Scientist: This site on a DUF1643 domain-containing protein from Micromonosporaceae mixes hydrophobic patches with charged side chains and exposed backbone. How can a nanobody cover the greasy parts while satisfying the polar ones?

The target is: MTQPDGQQPRVLGAVLLNPPLTAGTATMRHLRVAAEILGCSDVQVGNLFAVPTTSVTEINDAGRDAAGWEAARWNLNQVLTSSAELVLGWGVSGLHGLALAHRHAQIAWLVDRLGALKISGVWTLNGEARHPSRWHQYVSDRHRRAVGGTFPQRLASVLHRVDLNSPL

The starting nanobody is: EVQLVESGGGVVQPGGSLRLSCVASRITSSRDEMAWYRQTPGNQRDWLATIERSGKTDYADSVKGRFTVSRDNAKNTVYLQMNSLRPEDTALYYCRDVNTVYWGQGTLVTVSS

Modelled complex:
């Protein structure tokens, strides 16, 4: 089955840390703004950790086992291969011990996977994978935003494409 | 563009010490979480140590007590002090800002008698 070329949606893929237990409305609102800026009509999310959690404590507990990180890789591959644009937003963590070790291994795997799939570029906020729930705060007057403007204008000013094909 | 450069690798005897450095050539990242990894041929990169901007550290069990990560924010540099080196520590060592996607070329550490 083929889709009409002029009707094929362009999907923004976002790589985040974990699925929420409840709807992540701020996260999805901010991702939809980024999608519009980047010429995408829809959003899909891939998480580094597959188990729904609401706190760092829950991730530190459930994330000690490799299973939740390994289980996330199938969906991450789908997001990486089926998205027209990719944005990274796994954020910082308060993880420790085995959960921290697994998060580091998963991020390293994802970065190597981008190379293996020959992904040419990904979007970040000024080079960093900041979590979308925090984007409004990040672009506020007190941090890194351009003077004035609306949230979409401020977000557009910090969305930065990292070229993965540049040699050192 | 963000660039991290590792240095300080070399050849040492078992029981010896080395200090690796990781210098950021651009100061656009927050560098809130910096980490060291190592890789042997045919294996995935293993995480070794993390240091946050606050100075908080964490270590993999395999190096705890032997390796110390530190940072000098004025020099945009992160260090890995490696003591009591063993042949199994032979690897290519990398640093990275955890919130970015870059891997550098790394710095080679060879521990051999």
């Amino acid at each position: 089955m083929t889709q009409p070329d002029g009707q094929q949606p362009r999907v923004l893929g976002a790589v985040l840390l974990n699925p929420p237990l409840t709807a992540g409305t701020a996260t999805m609102r901010h991702l939809r703004v980024a999608a519009e800026i980047l010429g995408c009509s829809d959003v899909q999310v891939g998480n580094l950790f597959a188990v729904p959690t609401t706190s760092v404590t829950e991730i530190n507990d459930a994330g000690r086992d490799a299973a939740g990180w390994e289980a996330a890789r199938w969906n991450l591959n789908q997001v990486l291969t089926s998205s027209a644009e990719l944005v990274l937003g796994w954020g910082v963590s308060g993880l420790h011990g085995l959960a921290l070790a697994h998060r580091h291994a998963q991020i390293a795997w994802l970065v190597d996977r981008l190379g293996a799939l020959k992904i040419s570029g990904v979007w970040t906020l000024n080079g960093e994978a900041r979590h979308p729930s925090r984007w409004h705060q990040y672009v506020s007057d007190r941090h890194r935003r351009a003077v004035g403007g609306t949230f979409p204008q401020r977000l557009a000013s910090v969305l930065h494409r990292v070229d993965l094909n540049s040699p050192l | 563009e963000v660039q991290l450069v590792e240095s300080g690798g070399g050849v040492v005897q078992p029981g010896g010490s080395l200090r690796l450095s990781c210098v950021a050539s651009r100061i656009t990242s927050s560098r809130d979480e910096m980490a060291w990894y190592r890789q042997t041929p045919g294996n995935q990169r293993d995480w070794l140590a993390t240091i946050e901007r606050s100075g908080k550290t964490d270590y993999a069990d395999s190096v705890k007590g032997r390796f110390t990560v530190s940072r000098d924010n004025a020099k945009n540099t992160v260090y890995l002090q490696m003591n009591s080196l063993r042949p199994e520590d032979t690897a290519l060592y990398y640093c990275r800002d955890v919130n970015t996607v870059y891997w550098g070329q790394g710095t080679l550490v060879t521990v051999s008698s």

Colleague: All structures and outcomes here are computed predictions, plausible but unconfirmed by measurement. Numbering runs sequentially along each chain, without an antibody scheme. The binder's CDR1 meets target E128 and R103, its CDR3 hydrogen-bonds to target W90 and A129, and its framework lies against the target helix around H104.

Scientist: Binder S29 rests against target E128. Is S29K favourable or unfavourable for binding?

Colleague: Strongly unfavourable, by prediction. No reliable pose emerges, so contacts cannot explain why lysine fails beside an acid.

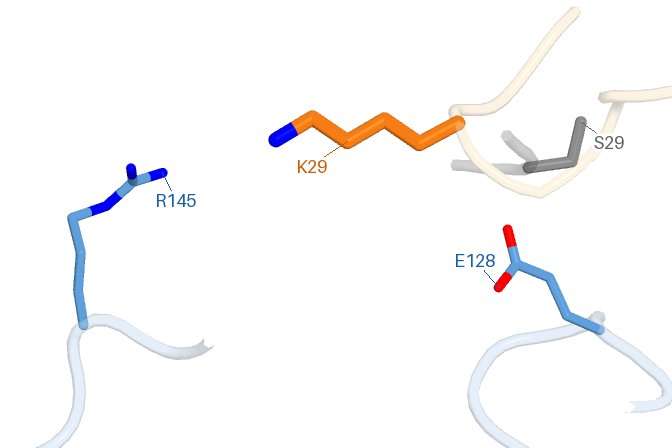
S29K near target E128 and R145, with the old side chain gray, the new one orange and target residues blue. Only one of the repeated predictions is pictured each time, with dashes for its possible hydrogen bonds; a bond that most other predictions lack is treated as absent in the text.

Scientist: Binder R96 grazes target I107 and V111. How does R96F compare with the parent sequence, our best so far?

Colleague: Binding is likely impaired. Phenylalanine packs against both, but the pose shifts, losing binder R45's salt bridge to target D112 and binder W47's hydrogen bond to target H104. Those losses may outweigh the packing.

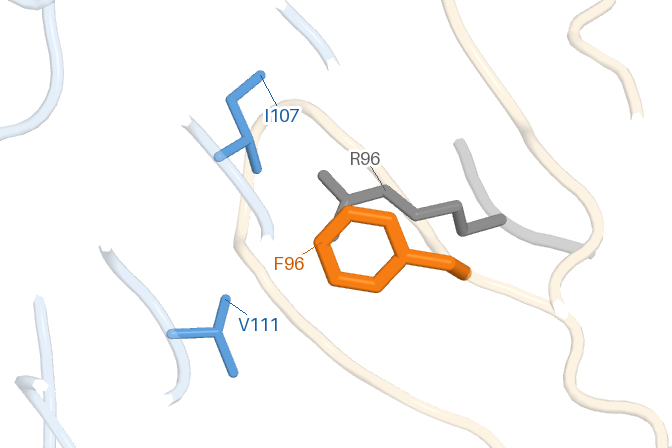
R96F beside target I107 and V111.

Scientist: Binder T28 just reaches target N126. Is T28I likely to strengthen binding?

Colleague: No, it probably weakens it. Isoleucine finds no steady partner, and binder S29 and S30 release target E128, suggesting a disturbed CDR1 in this background.

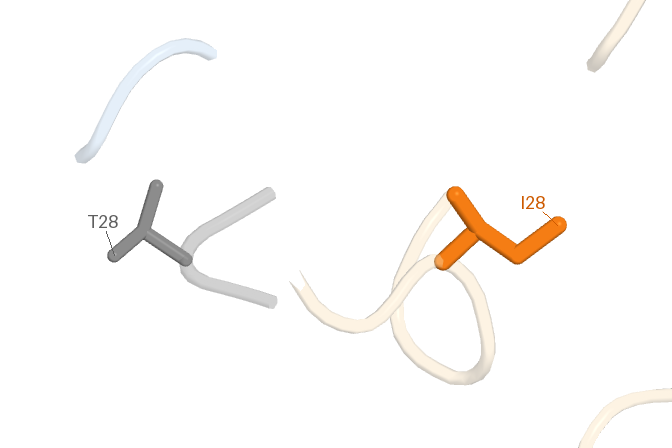
T28I, with the old binder laid onto the new pose.

Scientist: Binder V98 touches target H104, and its backbone bonds to target W90. What should V98H do?

Colleague: It is expected to diminish binding. Histidine keeps the backbone bond and meets target V92, but binder S29 and S30 again lose target E128, a plausible cost.

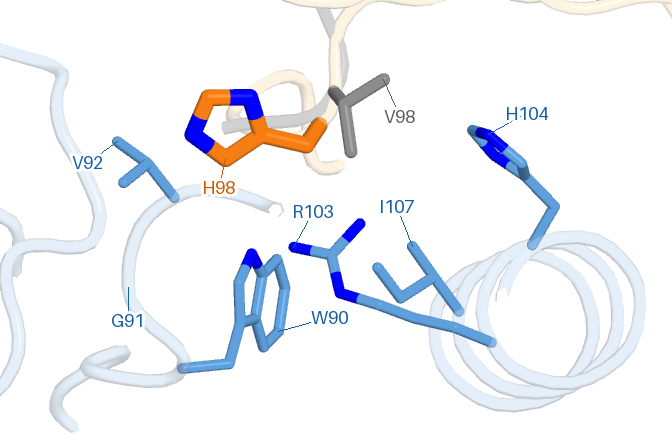
V98H among target W90, V92, H104 and I107.

Scientist: Is V98L, a larger aliphatic group beside target H104, favourable or unfavourable?

Colleague: Predicted to be strongly unfavourable, with no dependable pose. Valine's compact shape may matter more than hydrophobicity alone.

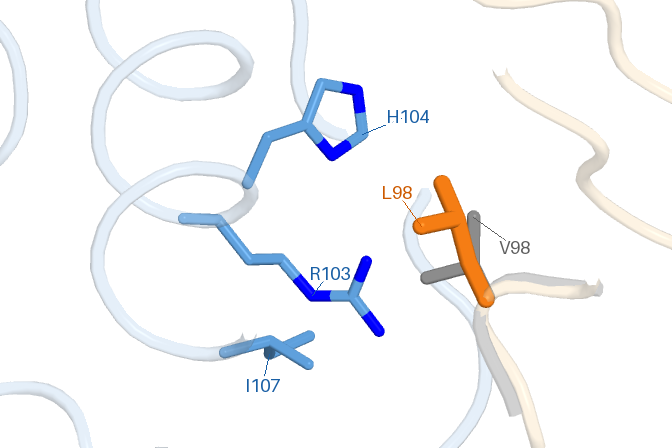
V98L near target R103, H104 and I107.

Scientist: Binder D32 brushes target V92. How does D32E compare with the parent sequence?

Colleague: Binding is likely improved, so the mutation stays. Glutamate still only brushes V92, while binder E1 gains contact with target L168. That hardly explains the gain.

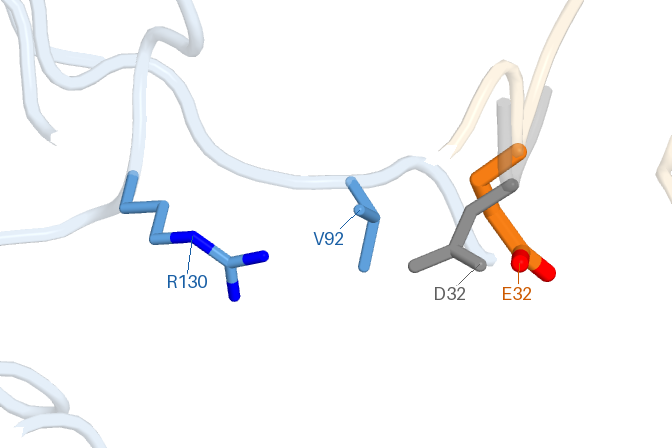
D32E near target V92 and R130.

Scientist: Binder S30 hydrogen-bonds to target E128, and binder T50 to target H104. Are S30V and T50R together likely to strengthen binding?

Colleague: No, they probably weaken it. Arginine bonds to target L95's backbone and lies against target L100 and H104, while valine has no lasting contact. Losing the original hydrogen bonds may hurt, but neither mutation can be blamed alone.

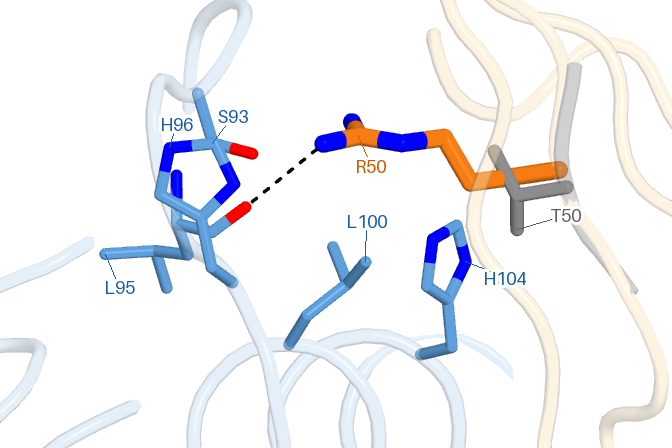
T50R among target L95, L100 and H104.

Scientist: Binder S30 holds target E128 through both backbone and side chain. What should S30H do?

Colleague: It is expected to diminish binding. Histidine keeps the backbone bond and adds one to target R130, apparently a poor trade for serine's hydroxyl bond.

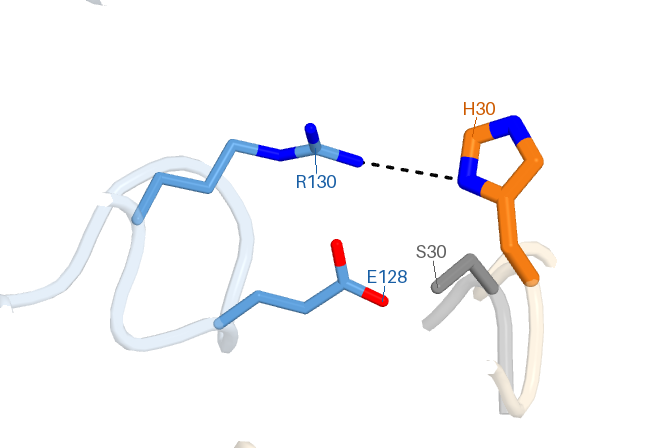
S30H beside target E128 and R130.

Scientist: Binder E33 forms a salt bridge with target R103 and touches target H104. Is E33H favourable or unfavourable?

Colleague: Strongly unfavourable in the prediction. No convincing pose forms, perhaps because mostly neutral histidine cannot replace the charge pair.

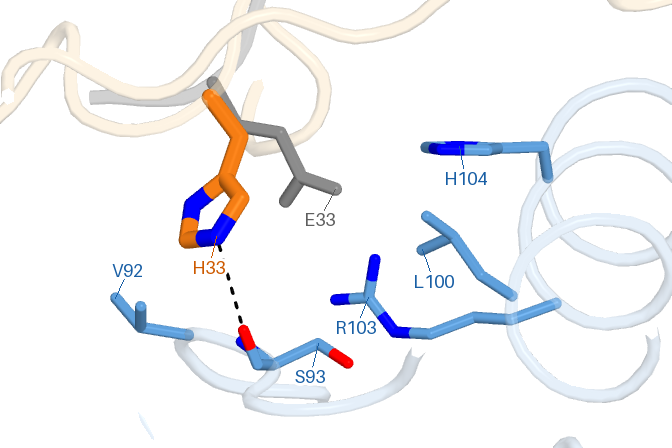
E33H near target R103 and H104.

Scientist: How does S30K, replacing the serine bonded to target E128, compare with the parent sequence?

Colleague: Binding is likely much impaired. Lysine makes no steady contact despite its complementary charge, and hydrogen bonds to target H104 and D112 also disappear. This spot seems to need a short donor.

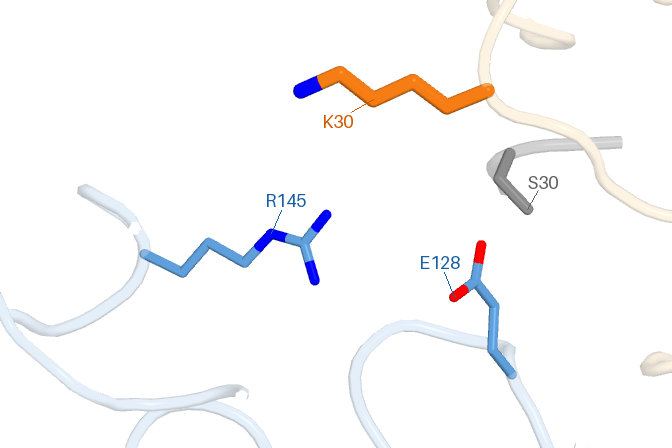
S30K near target E128 and R145.

Scientist: Binder E52, in CDR2, has no stable target contact. Is E52L likely to strengthen binding?

Colleague: Yes, likely, and it joins the parent sequence. Leucine has no stable partner either, so the contacts leave this unexplained.

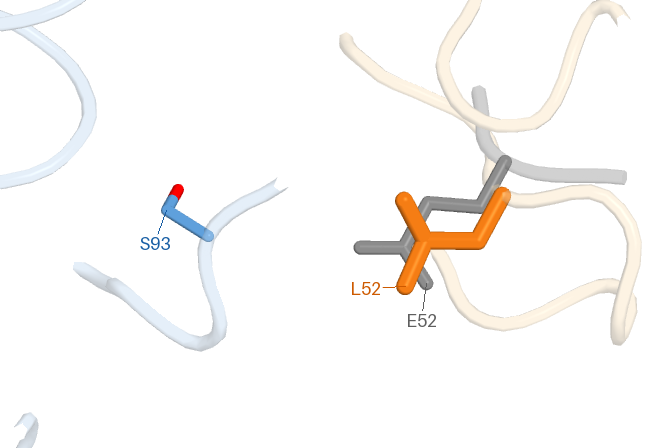
E52L near target S93.

Scientist: What is the expected effect of E33W, replacing the acid paired with target R103?

Colleague: It should sharply diminish binding, and no trustworthy pose appears. Both replacements here remove the negative charge and add a ring, so either feature could be responsible.

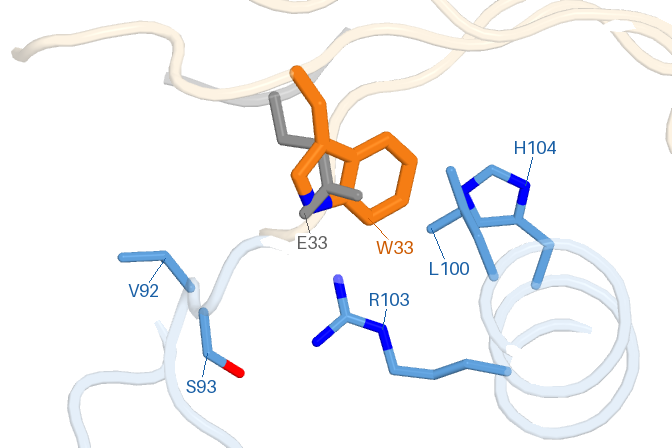
E33W near target L100, R103 and H104.

Scientist: Binder N99 pairs backbone to backbone with target A129. Is N99Q favourable or unfavourable?

Colleague: Predicted favourable, and carried forward. Glutamine keeps that pairing, bonds to target G91's backbone and nestles against target G91, V92 and E128. The extra methylene probably supplies the reach.

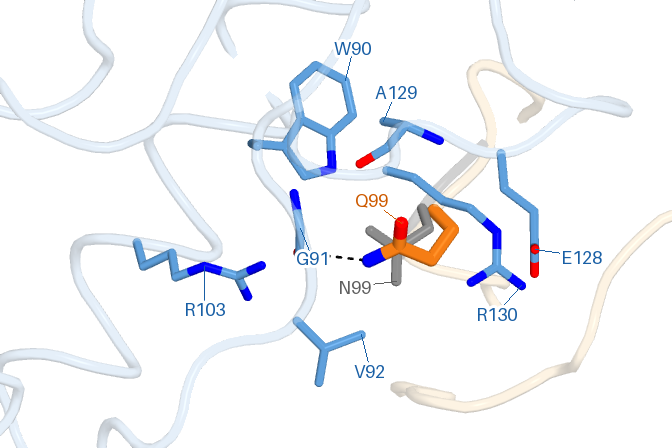
N99Q among target G91, V92, E128 and A129.

Scientist: Binder E32 now leans on target V92. How does the reversal, E32D, compare?

Colleague: Binding is likely comparable, and E32 stays. Aspartate forms a salt bridge with target R130, but binder Q99 loses its bond to target G91. The changes may cancel.

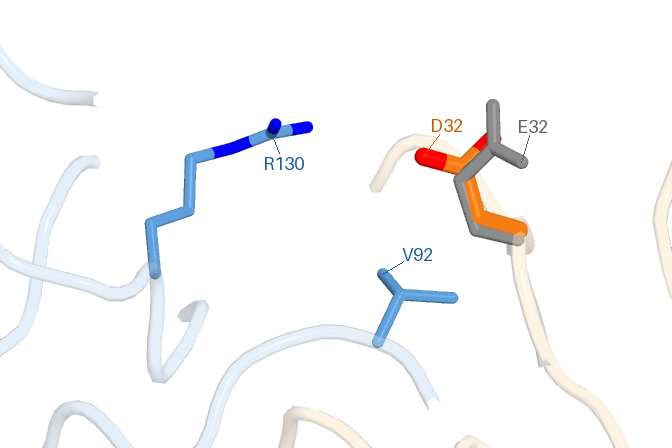
E32D near target V92 and R130.

Scientist: Binder T28 still grazes target N126. Is T28I likely to strengthen binding in this parent sequence?

Colleague: No, it is probably neutral now, so T28 stays. Isoleucine only skims target N126 and G127. This time the contacts with target E128 survive, which may explain the difference.

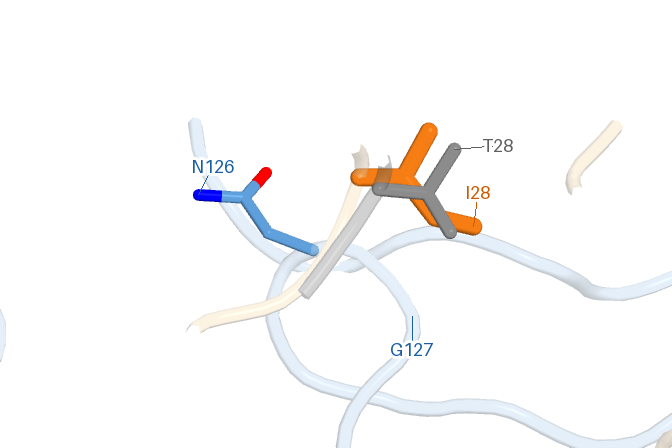
T28I near target N126 and G127.

Scientist: Binder R96 lightly contacts target W90, I107 and V111, and binder Y102 sits against target V162. What should R96G with Y102L do?

Colleague: The pair is expected to enhance binding, and both are kept. Glycine has no steady contact, and leucine retains V162. The pose shifts, bringing binder T28 onto target H160, though binder S30 loses its backbone bond to target E128. Less bulk may let the binder settle differently, but the credit cannot be divided.

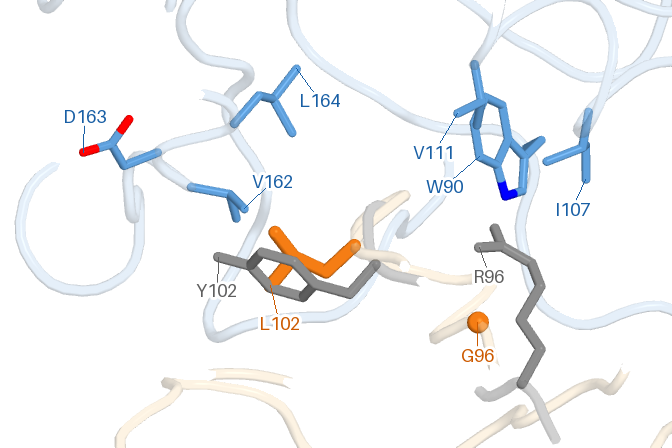
R96G and Y102L with target W90, I107, V111 and V162.

Scientist: Binder V98 now touches target H104 and I107, still bonding to target W90. Is V98E favourable or unfavourable?

Colleague: Predicted unfavourable, although glutamate keeps those contacts and adds a hydrogen bond to H104, which binder Y37 now bonds through the target's backbone instead. Burying a charge may be costly, and this is another side chain longer than valine.

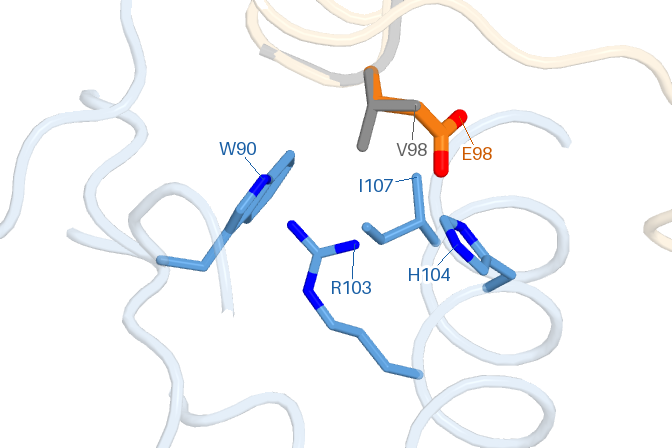
V98E among target W90, R103, H104 and I107.

Scientist: Binder L52 now rests on target V92. How does L52A compare with the parent sequence?

Colleague: Binding is likely much impaired. Alanine loses that contact, and binder S30 loses its hydrogen bond to target E128. Leucine's hydrophobic reach seems important in this pose.

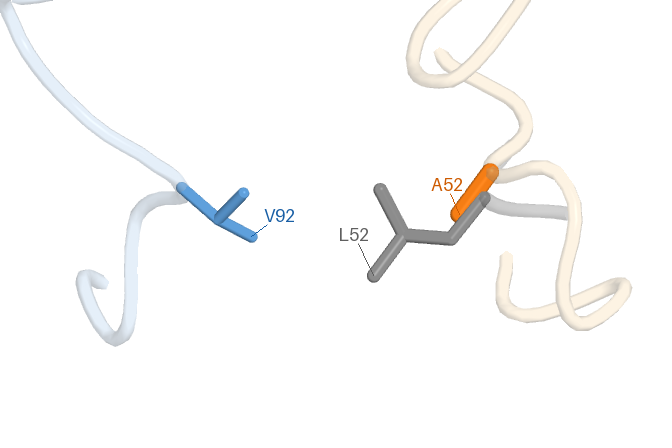
L52A near target V92.

Scientist: Which design is best overall?

Colleague: The one carrying D32E, E52L, R96G, N99Q and Y102L. It is predicted to bind far better than the start, with a confidently modelled interface.

Its sequence is: EVQLVESGGGVVQPGGSLRLSCVASRITSSREEMAWYRQTPGNQRDWLATILRSGKTDYADSVKGRFTVSRDNAKNTVYLQMNSLRPEDTALYYCGDVQTVLWGQGTLVTVSS

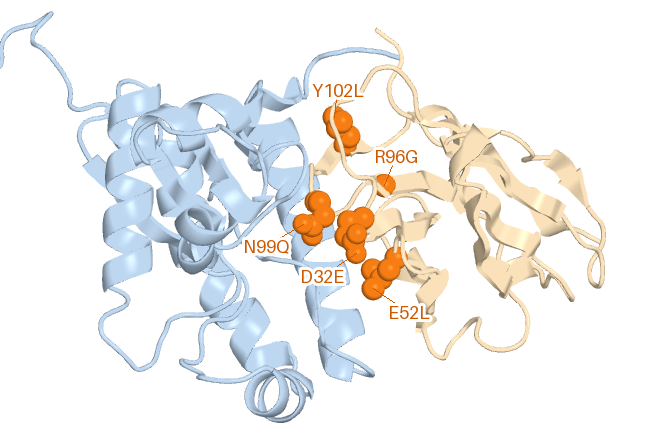
The final complex, with the target pale blue, the binder pale orange and side chains that differ from the start as orange spheres.

Scientist: What does this target want from a binder?

Colleague: The predictions favour precisely sized polar groups: serine at binder position 30 for target E128, glutamate at 33 for target R103, and glutamine at 99 for the target backbone around G91. They also favour fitted hydrophobic groups, with leucine at binder 52 against target V92 and compact valine at 98 against target H104 and I107. Smaller residues at binder 96 and 102 are favoured as a pair.

Binder Y37, W47 and W103 cover the target helix, and binder R45 pairs with target D112, though no mutation tests these. The predictions argue against rings at binder 33, longer side chains at 98, shrinking 52, and placing lysine at 29 or 30 merely because a target acid lies nearby.